Interviewer: The target is the bacterial addiction module toxin RelE: MTLWVVNITKTAAKELEKLPKEIREISAQLRIDLKSEGPIPKGWIVKMLKGEQNMYSVRLKREYRLIYQVQQPNIIIIRIAHRKDVYRNVY

The starting binder is a nanobody, numbered sequentially along its chain: QVQLVETGGGLVQPGGSLRLSCTASGFTFSLPFMTWYRQAPGKQRELVAVISNSGDRTNYTDSVRGRFTISRDNTKNMVYLQMNSLKPEDTAVYYCNVVGSNSWGQGTQVTVSS

Predicted complex (target, then binder):
Amino acid sequence: MTLWVVNITKTAAKELEKLPKEIREISAQLRIDLKSEGPIPKGWIVKMLKGEQNMYSVRLKREYRLIYQVQQPNIIIIRIAHRKDVYRNVY
Amino acid sequence: QVQLVETGGGLVQPGGSLRLSCTASGFTFSLPFMTWYRQAPGKQRELVAVISNSGDRTNYTDSVRGRFTISRDNTKNMVYLQMNSLKPEDTAVYYCNVVGSNSWGQGTQVTVSS
């Protein structure tokens, strides 16, 4: 199996702390699956974002999104927020 | 050193099909996740499709989902993009790459025009 290195930025870590418990638990499962399966894990709604920066967005329930950037073997979670806020200042 | 060679582009009418091929030489022995990108004149290069190292996972940008299929043959170090139901907006230079790499081949031109 390919081993991926999953990290989180300080910004995303602070965002995570403010999220509802259910969303924090779902994000923890996503991080496990990213580590074992890479950037397109089975069972998740993954959207590839436009541009060259290799960014992906995952739906965490209806209202929350998690954004990560990929540079194999690294996956860096850069945002976890409500969908209305998550794309602000992503770049 | 590492060389990415894209082939299979051409001129095709709307509704037509093309199959792109990508070979990589000189890359490390670890099998990477691979992508196809495309770039239309005057536009940003955009991600089109991604495939896992074994080929068992794929994903697509919404504009090509259901029309394009990424695949690979690891015994030949080949990655493919089967493009069906082509539209004029699919006109671009197509590139393959390792996920997250900034090293690019020359690409292969796809032109969809009546």

Where do they meet?

Designer: The site spans target Trp4, the loop from Gly38 to Lys42, strand residues Val46, Met48, Tyr56 and Val70, and polar loop residues Glu52, Asn54 and Gln72. Every structure and outcome here is a prediction; no binder has been made or tested.

Interviewer: Each trial is compared with the best design so far, the parent sequence. In CDR1, binder Phe33 rests against target Trp4, Pro39, Ile40 and Gln72, with a backbone hydrogen bond to Gln72. Would F33L be preferred?

Designer: No, the parent is predicted to bind far better. No reliable pose emerges. Leucine probably covers too little of this hydrophobic patch.

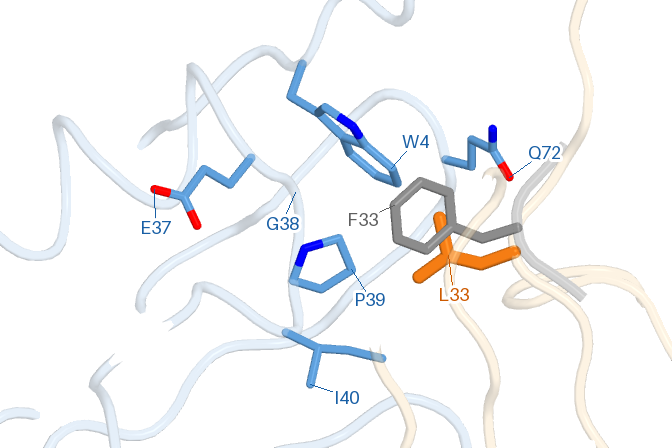
F33L near target Trp4, Pro39 and Ile40, with the old side chain gray, the new orange and target residues blue. Here and below, any dashes link polar atoms that lie close in one sampled model; only those that persist from model to model count as bonds in the text.

Interviewer: In CDR3, Val98 grazes target Gln72. If the binder carried F33H/V98I, also replacing that phenyl ring, would binding strengthen?

Designer: No, predicted binding weakens sharply, and placement is uncertain. Histidine may be too polar for the patch, though the two changes cannot be separated.

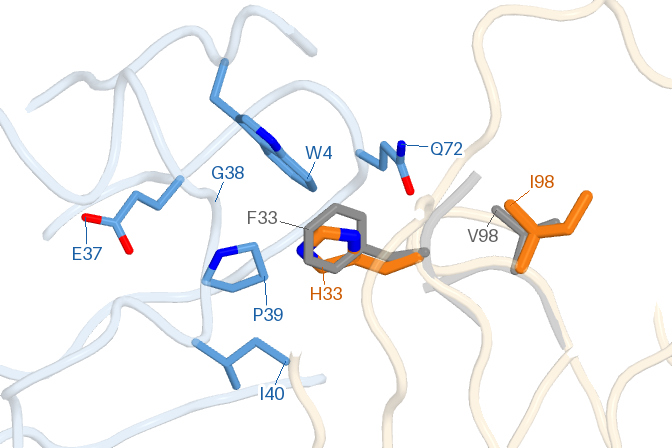
F33H/V98I overlaid on the parent pose near target Trp4, Pro39 and Gln72.

Interviewer: Gly100 in CDR3 lightly touches target Asn54, Val70 and Gln71. Weaker or stronger with G100Q?

Designer: Weaker in the prediction, with no dependable pose. The loop may need glycine's small size or flexibility.

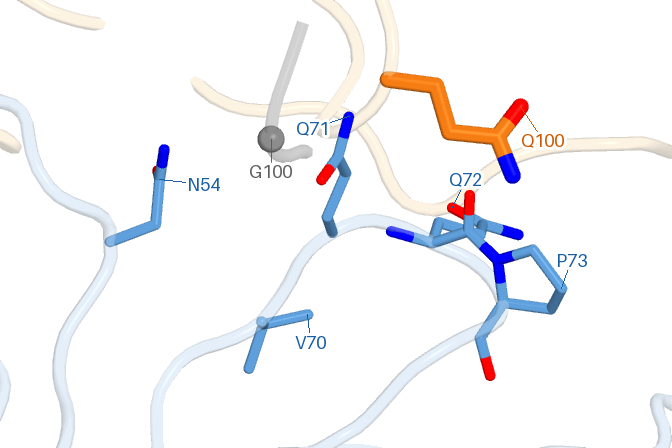
G100Q overlaid on the parent pose near target Asn54, Val70 and Gln71.

Interviewer: Binder Leu31 brushes target Gln72, while Phe33 covers the Trp4 patch. What's the verdict on L31F/F33Y?

Designer: Unfavorable, with weaker predicted binding and an unsettled pose. Tyrosine's hydroxyl may be awkward to bury, but the bulkier residue at 31 could also be responsible.

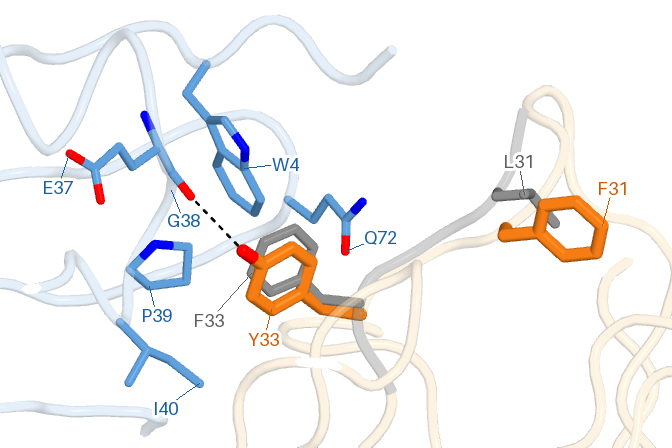
L31F/F33Y near target Trp4, Pro39 and Gln72.

Interviewer: Would F33R, putting arginine where the ring meets target Trp4, Pro39 and Ile40, be preferred?

Designer: No, the parent is expected to bind far better. The variant finds no convincing placement, plausibly because burying a charge among nonpolar groups is costly.

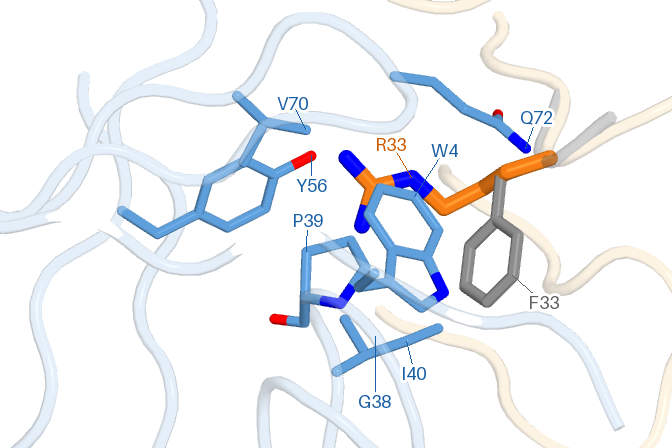
F33R overlaid on the parent pose near target Trp4, Pro39 and Ile40.

Interviewer: In CDR2, Arg57 forms a salt bridge with target Glu37 and lies against Ile40 and Lys42. In CDR3, Val99 touches target Val70 and pairs its backbone with Gln72's. Would R57Y/V99Y strengthen binding?

Designer: No, modelled binding falls steeply, without a trustworthy pose. Losing the salt bridge or crowding Val70 could each explain it.

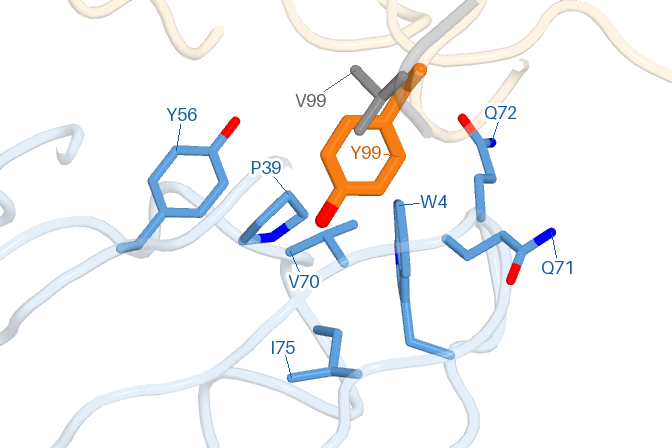
V99Y overlaid on the parent pose near target Val70 and Gln72.

Interviewer: Weaker or stronger with V99L, at that same contact with target Val70 and Gln72?

Designer: Neither; predicted binding is about the same, so the parent stays. Leucine keeps the Val70 contact and a backbone hydrogen bond to Gln72, although binder Phe33 stops packing against Gln72. A slightly larger aliphatic group seems tolerated.

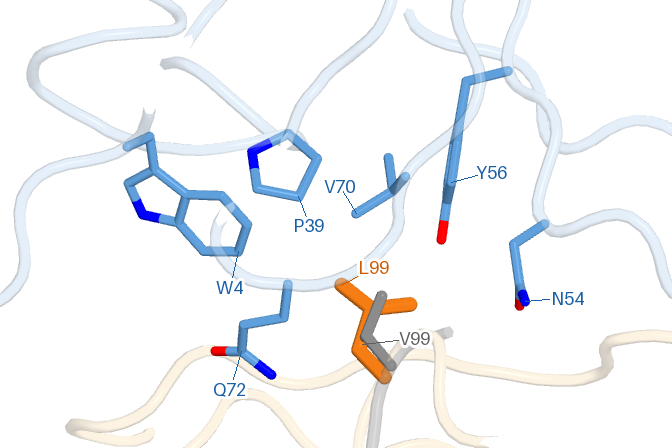
V99L near target Val70 and Gln72.

Interviewer: Asn59 in CDR2 hydrogen-bonds to the backbone of target Val46. What's the verdict on N59L?

Designer: Favorable: predicted binding improves, and this becomes the parent sequence. Leucine nestles against target Ile40, Val46, Met48 and Tyr56. Binder Leu47 gains contact with target Asn54, and binder Val50 with Tyr56, while Phe33 loses its packing on Gln72. Covering this hydrophobic cluster apparently outweighs the lost hydrogen bond.

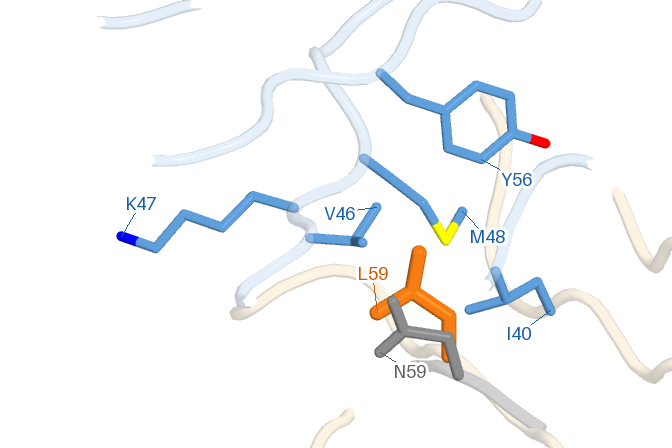
N59L near target Ile40, Val46, Met48 and Tyr56.

Interviewer: Binder Arg57 now hydrogen-bonds to the backbone of target Ile40 and Pro41, still lying against Ile40 and Lys42. Would R57D be preferred?

Designer: No, the parent is predicted to bind far better, and the variant's pose is uncertain. Aspartate is short and cannot donate hydrogen bonds to backbone carbonyls, which likely matters here.

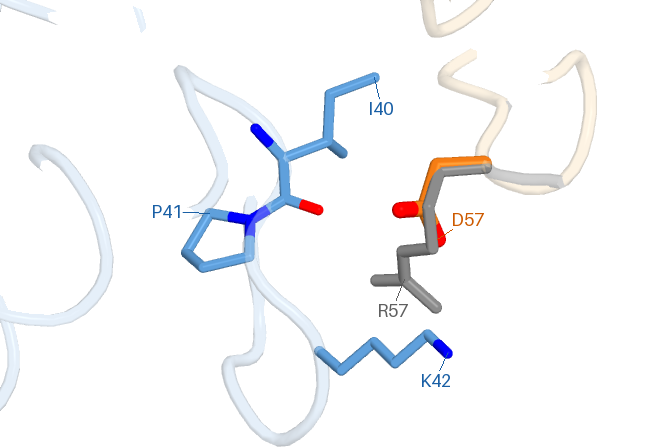
R57D overlaid on the parent pose near target Ile40, Pro41 and Lys42.

Interviewer: Met34 in CDR1 makes no steady target contact. Would M34A strengthen binding?

Designer: No, computed binding weakens. Alanine makes no steady contact either, but binder Val99 loses its backbone pairing with target Gln72. Methionine here typically faces the nanobody's core, so it may support the binding loops from within.

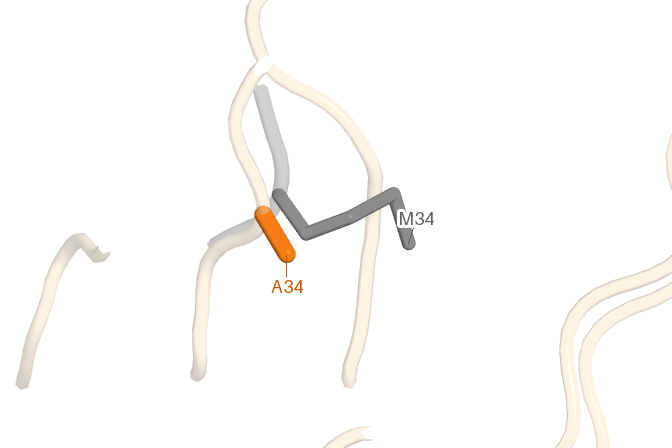
M34A, with no target residue close enough to draw.

Interviewer: Binder Phe33 covers target Trp4, Pro39 and Ile40, and Leu59 the cluster around Met48. Weaker or stronger with F33A/L59N?

Designer: Much weaker in the prediction, with no reliable pose. Both hydrophobic contacts are stripped back together, and each loss probably contributes.

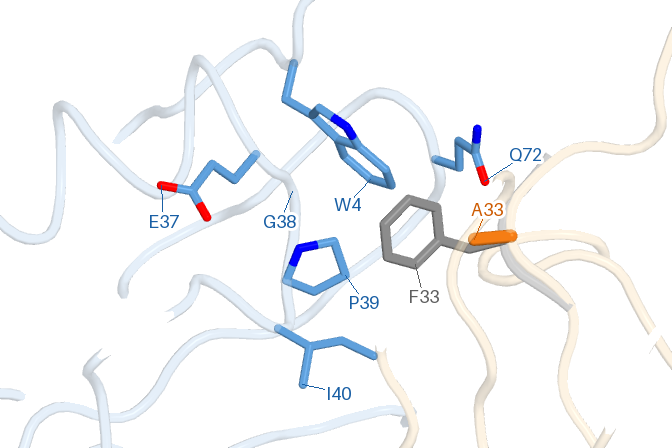
F33A overlaid on the parent pose near target Trp4, Pro39 and Ile40.

Interviewer: What's the verdict on F33L at that same Trp4 patch, now with Leu59 present?

Designer: Unfavorable, with weaker predicted binding. Leucine keeps target Pro39 and the backbone hydrogen bond to Gln72, but misses Trp4 and Ile40. Contact with target Asn54 shifts from binder Leu47 to Val99. The broad ring seems necessary to span the patch.

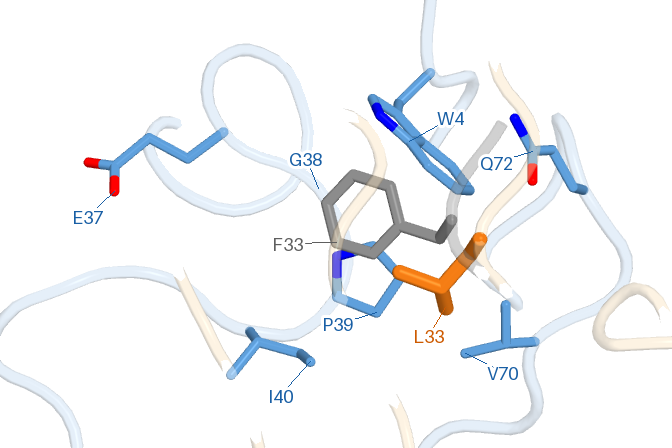
F33L near target Trp4, Pro39, Ile40 and Gln72.

Interviewer: Ser30 in CDR1 has no steady target contact. Would S30A be preferred?

Designer: No, neither is predicted to bind better, so the parent stays. Alanine also makes no steady contact, and binder Leu47 loses target Asn54 without apparent cost.

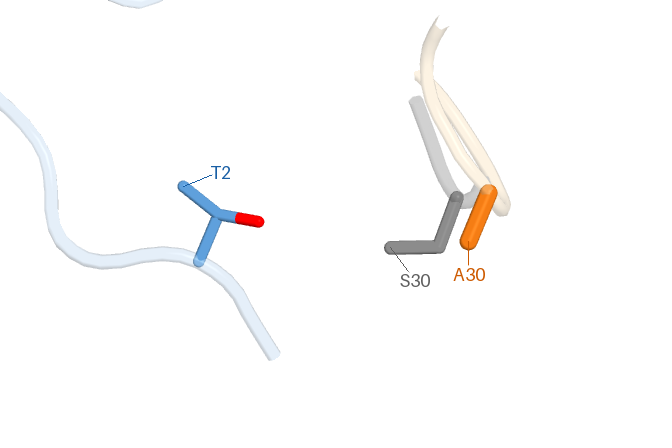
S30A near target Thr2.

Interviewer: Binder Val98 grazes target Gln72, while Val99 touches Val70 and pairs with Gln72's backbone. Would V98H/V99I strengthen binding?

Designer: Yes, predicted binding strengthens, and both changes enter the parent sequence. Ile99 packs against Val70 and Gln72, though the backbone pairing drops out. His98 makes no steady contact, and binder Leu47 trades target Asn54 for Tyr56. Isoleucine may fill the space better, but neither change can be credited alone.

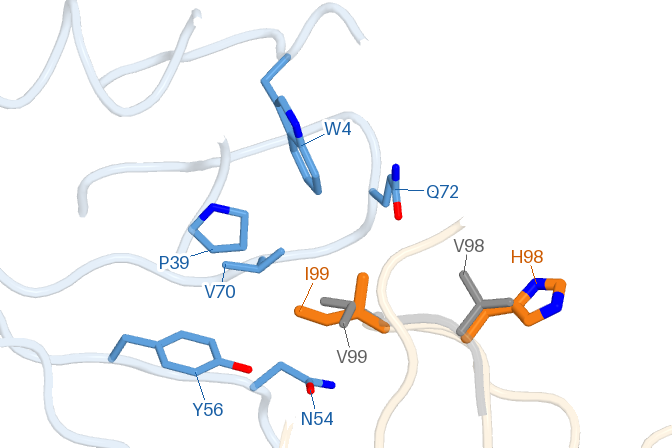
V98H/V99I near target Tyr56, Val70 and Gln72.

Interviewer: Binder Gly100 still only skims target Asn54, Val70 and Gln71. Weaker or stronger with G100S?

Designer: Weaker, as modelled. Serine contacts Gln71 and hydrogen-bonds to Gln72's backbone, but binder Tyr37 loses its packing against target Glu52. Even a small side chain may nudge the binder out of position.

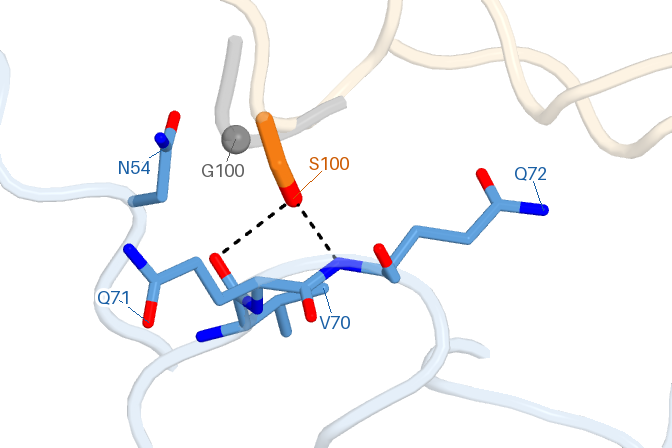
G100S near target Asn54, Gln71 and Gln72.

Interviewer: In CDR2, Asn53 brushes target Thr2, and Arg57 bonds to the backbone of Ile40 and Pro41. What's the verdict on N53S/R57I?

Designer: Unfavorable, with far weaker predicted binding and no settled pose. Isoleucine cannot replace arginine's hydrogen bonds, a likely cause, though the change at 53 may contribute.

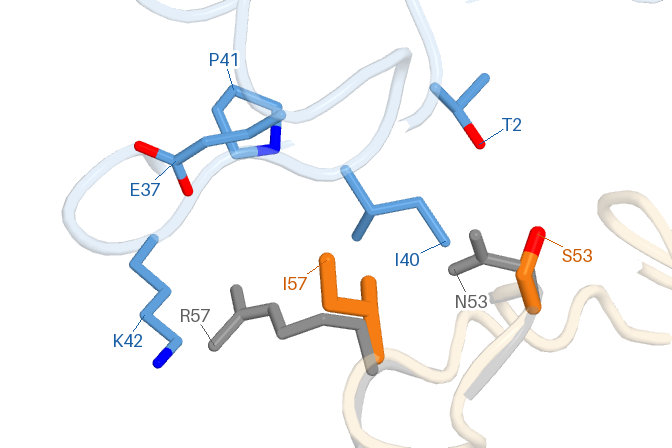
N53S/R57I overlaid on the parent pose near target Thr2, Ile40 and Pro41.

Interviewer: Would G100Q be preferred in the current parent, where glycine skims target Asn54, Val70 and Gln71?

Designer: No, the parent is expected to bind far better. Glutamine packs against all three and hydrogen-bonds to Val70's backbone, so the contacts don't explain the drop. As with serine, the loop may be strained without glycine.

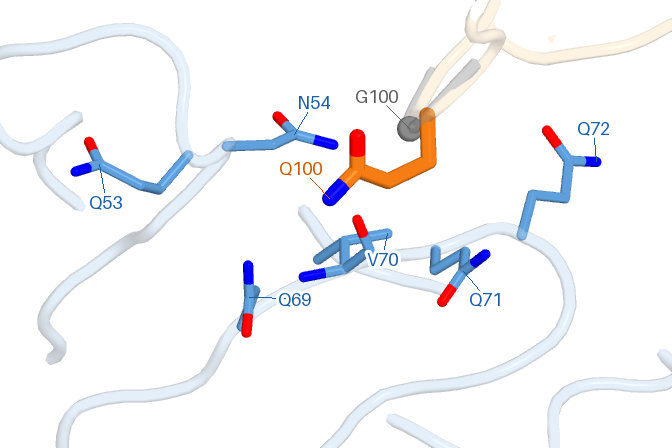
G100Q near target Asn54, Val70 and Gln71.

Interviewer: Pro32 in CDR1 barely reaches target Gln72. Would P32A strengthen binding?

Designer: Yes, predicted binding strengthens, and the change is kept. Alanine itself only brushes Gln72, but binder Leu31 gains a backbone hydrogen bond to it, and His98 now packs against it and hydrogen-bonds too. Removing proline's constraint may let the loops settle around Gln72.

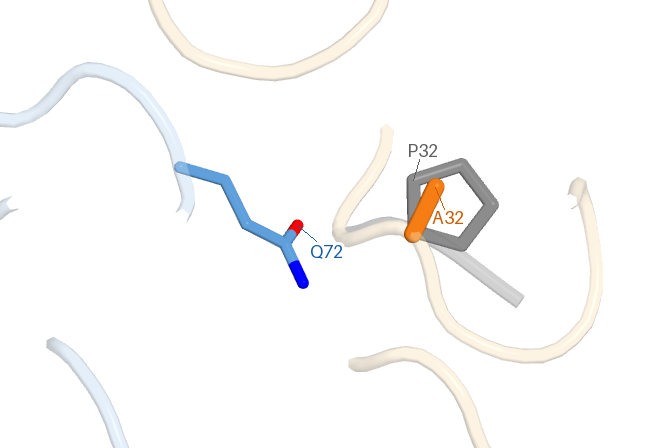
P32A near target Gln72.

Interviewer: Which design is best overall?

Designer: The one carrying P32A/N59L/V98H/V99I, predicted to bind far better than the start, with a confidently modelled interface: QVQLVETGGGLVQPGGSLRLSCTASGFTFSLAFMTWYRQAPGKQRELVAVISNSGDRTLYTDSVRGRFTISRDNTKNMVYLQMNSLKPEDTAVYYCNHIGSNSWGQGTQVTVSS

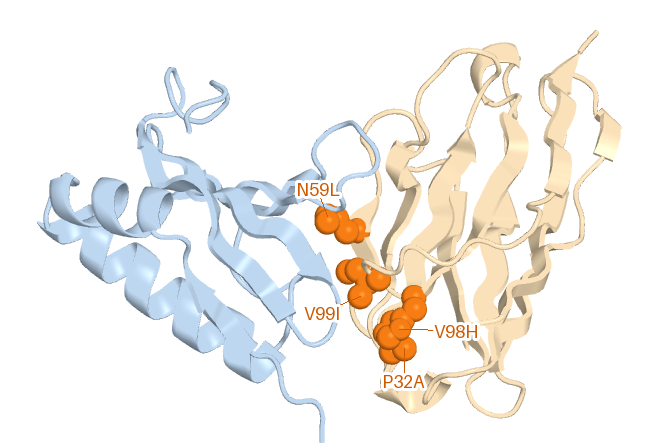
The final complex, with the target pale blue, the binder pale orange and side chains differing from the start as orange spheres.

Interviewer: What does this target want from a binder?

Designer: The predictions favor two hydrophobic anchors: binder Phe33 across target Trp4, Pro39 and Ile40, and Leu59, supported by Leu47 and Val50, on the cluster around target Met48 and Tyr56. Position 99 suits a medium aliphatic side chain against target Val70.

Polar contacts surround these. Binder Arg57 reaches the backbone of target Ile40, and framework Arg45 forms a salt bridge with target Glu52. Target Gln72 hydrogen-bonds to the binder's His98 and the backbones of Leu31, Phe33 and Ile99, an arrangement that alanine at 32 seems to help.

The predictions argue against smaller or charged residues at binder position 33, giving up Arg57, trimming Met34, or adding a side chain at Gly100, even one that makes new contacts.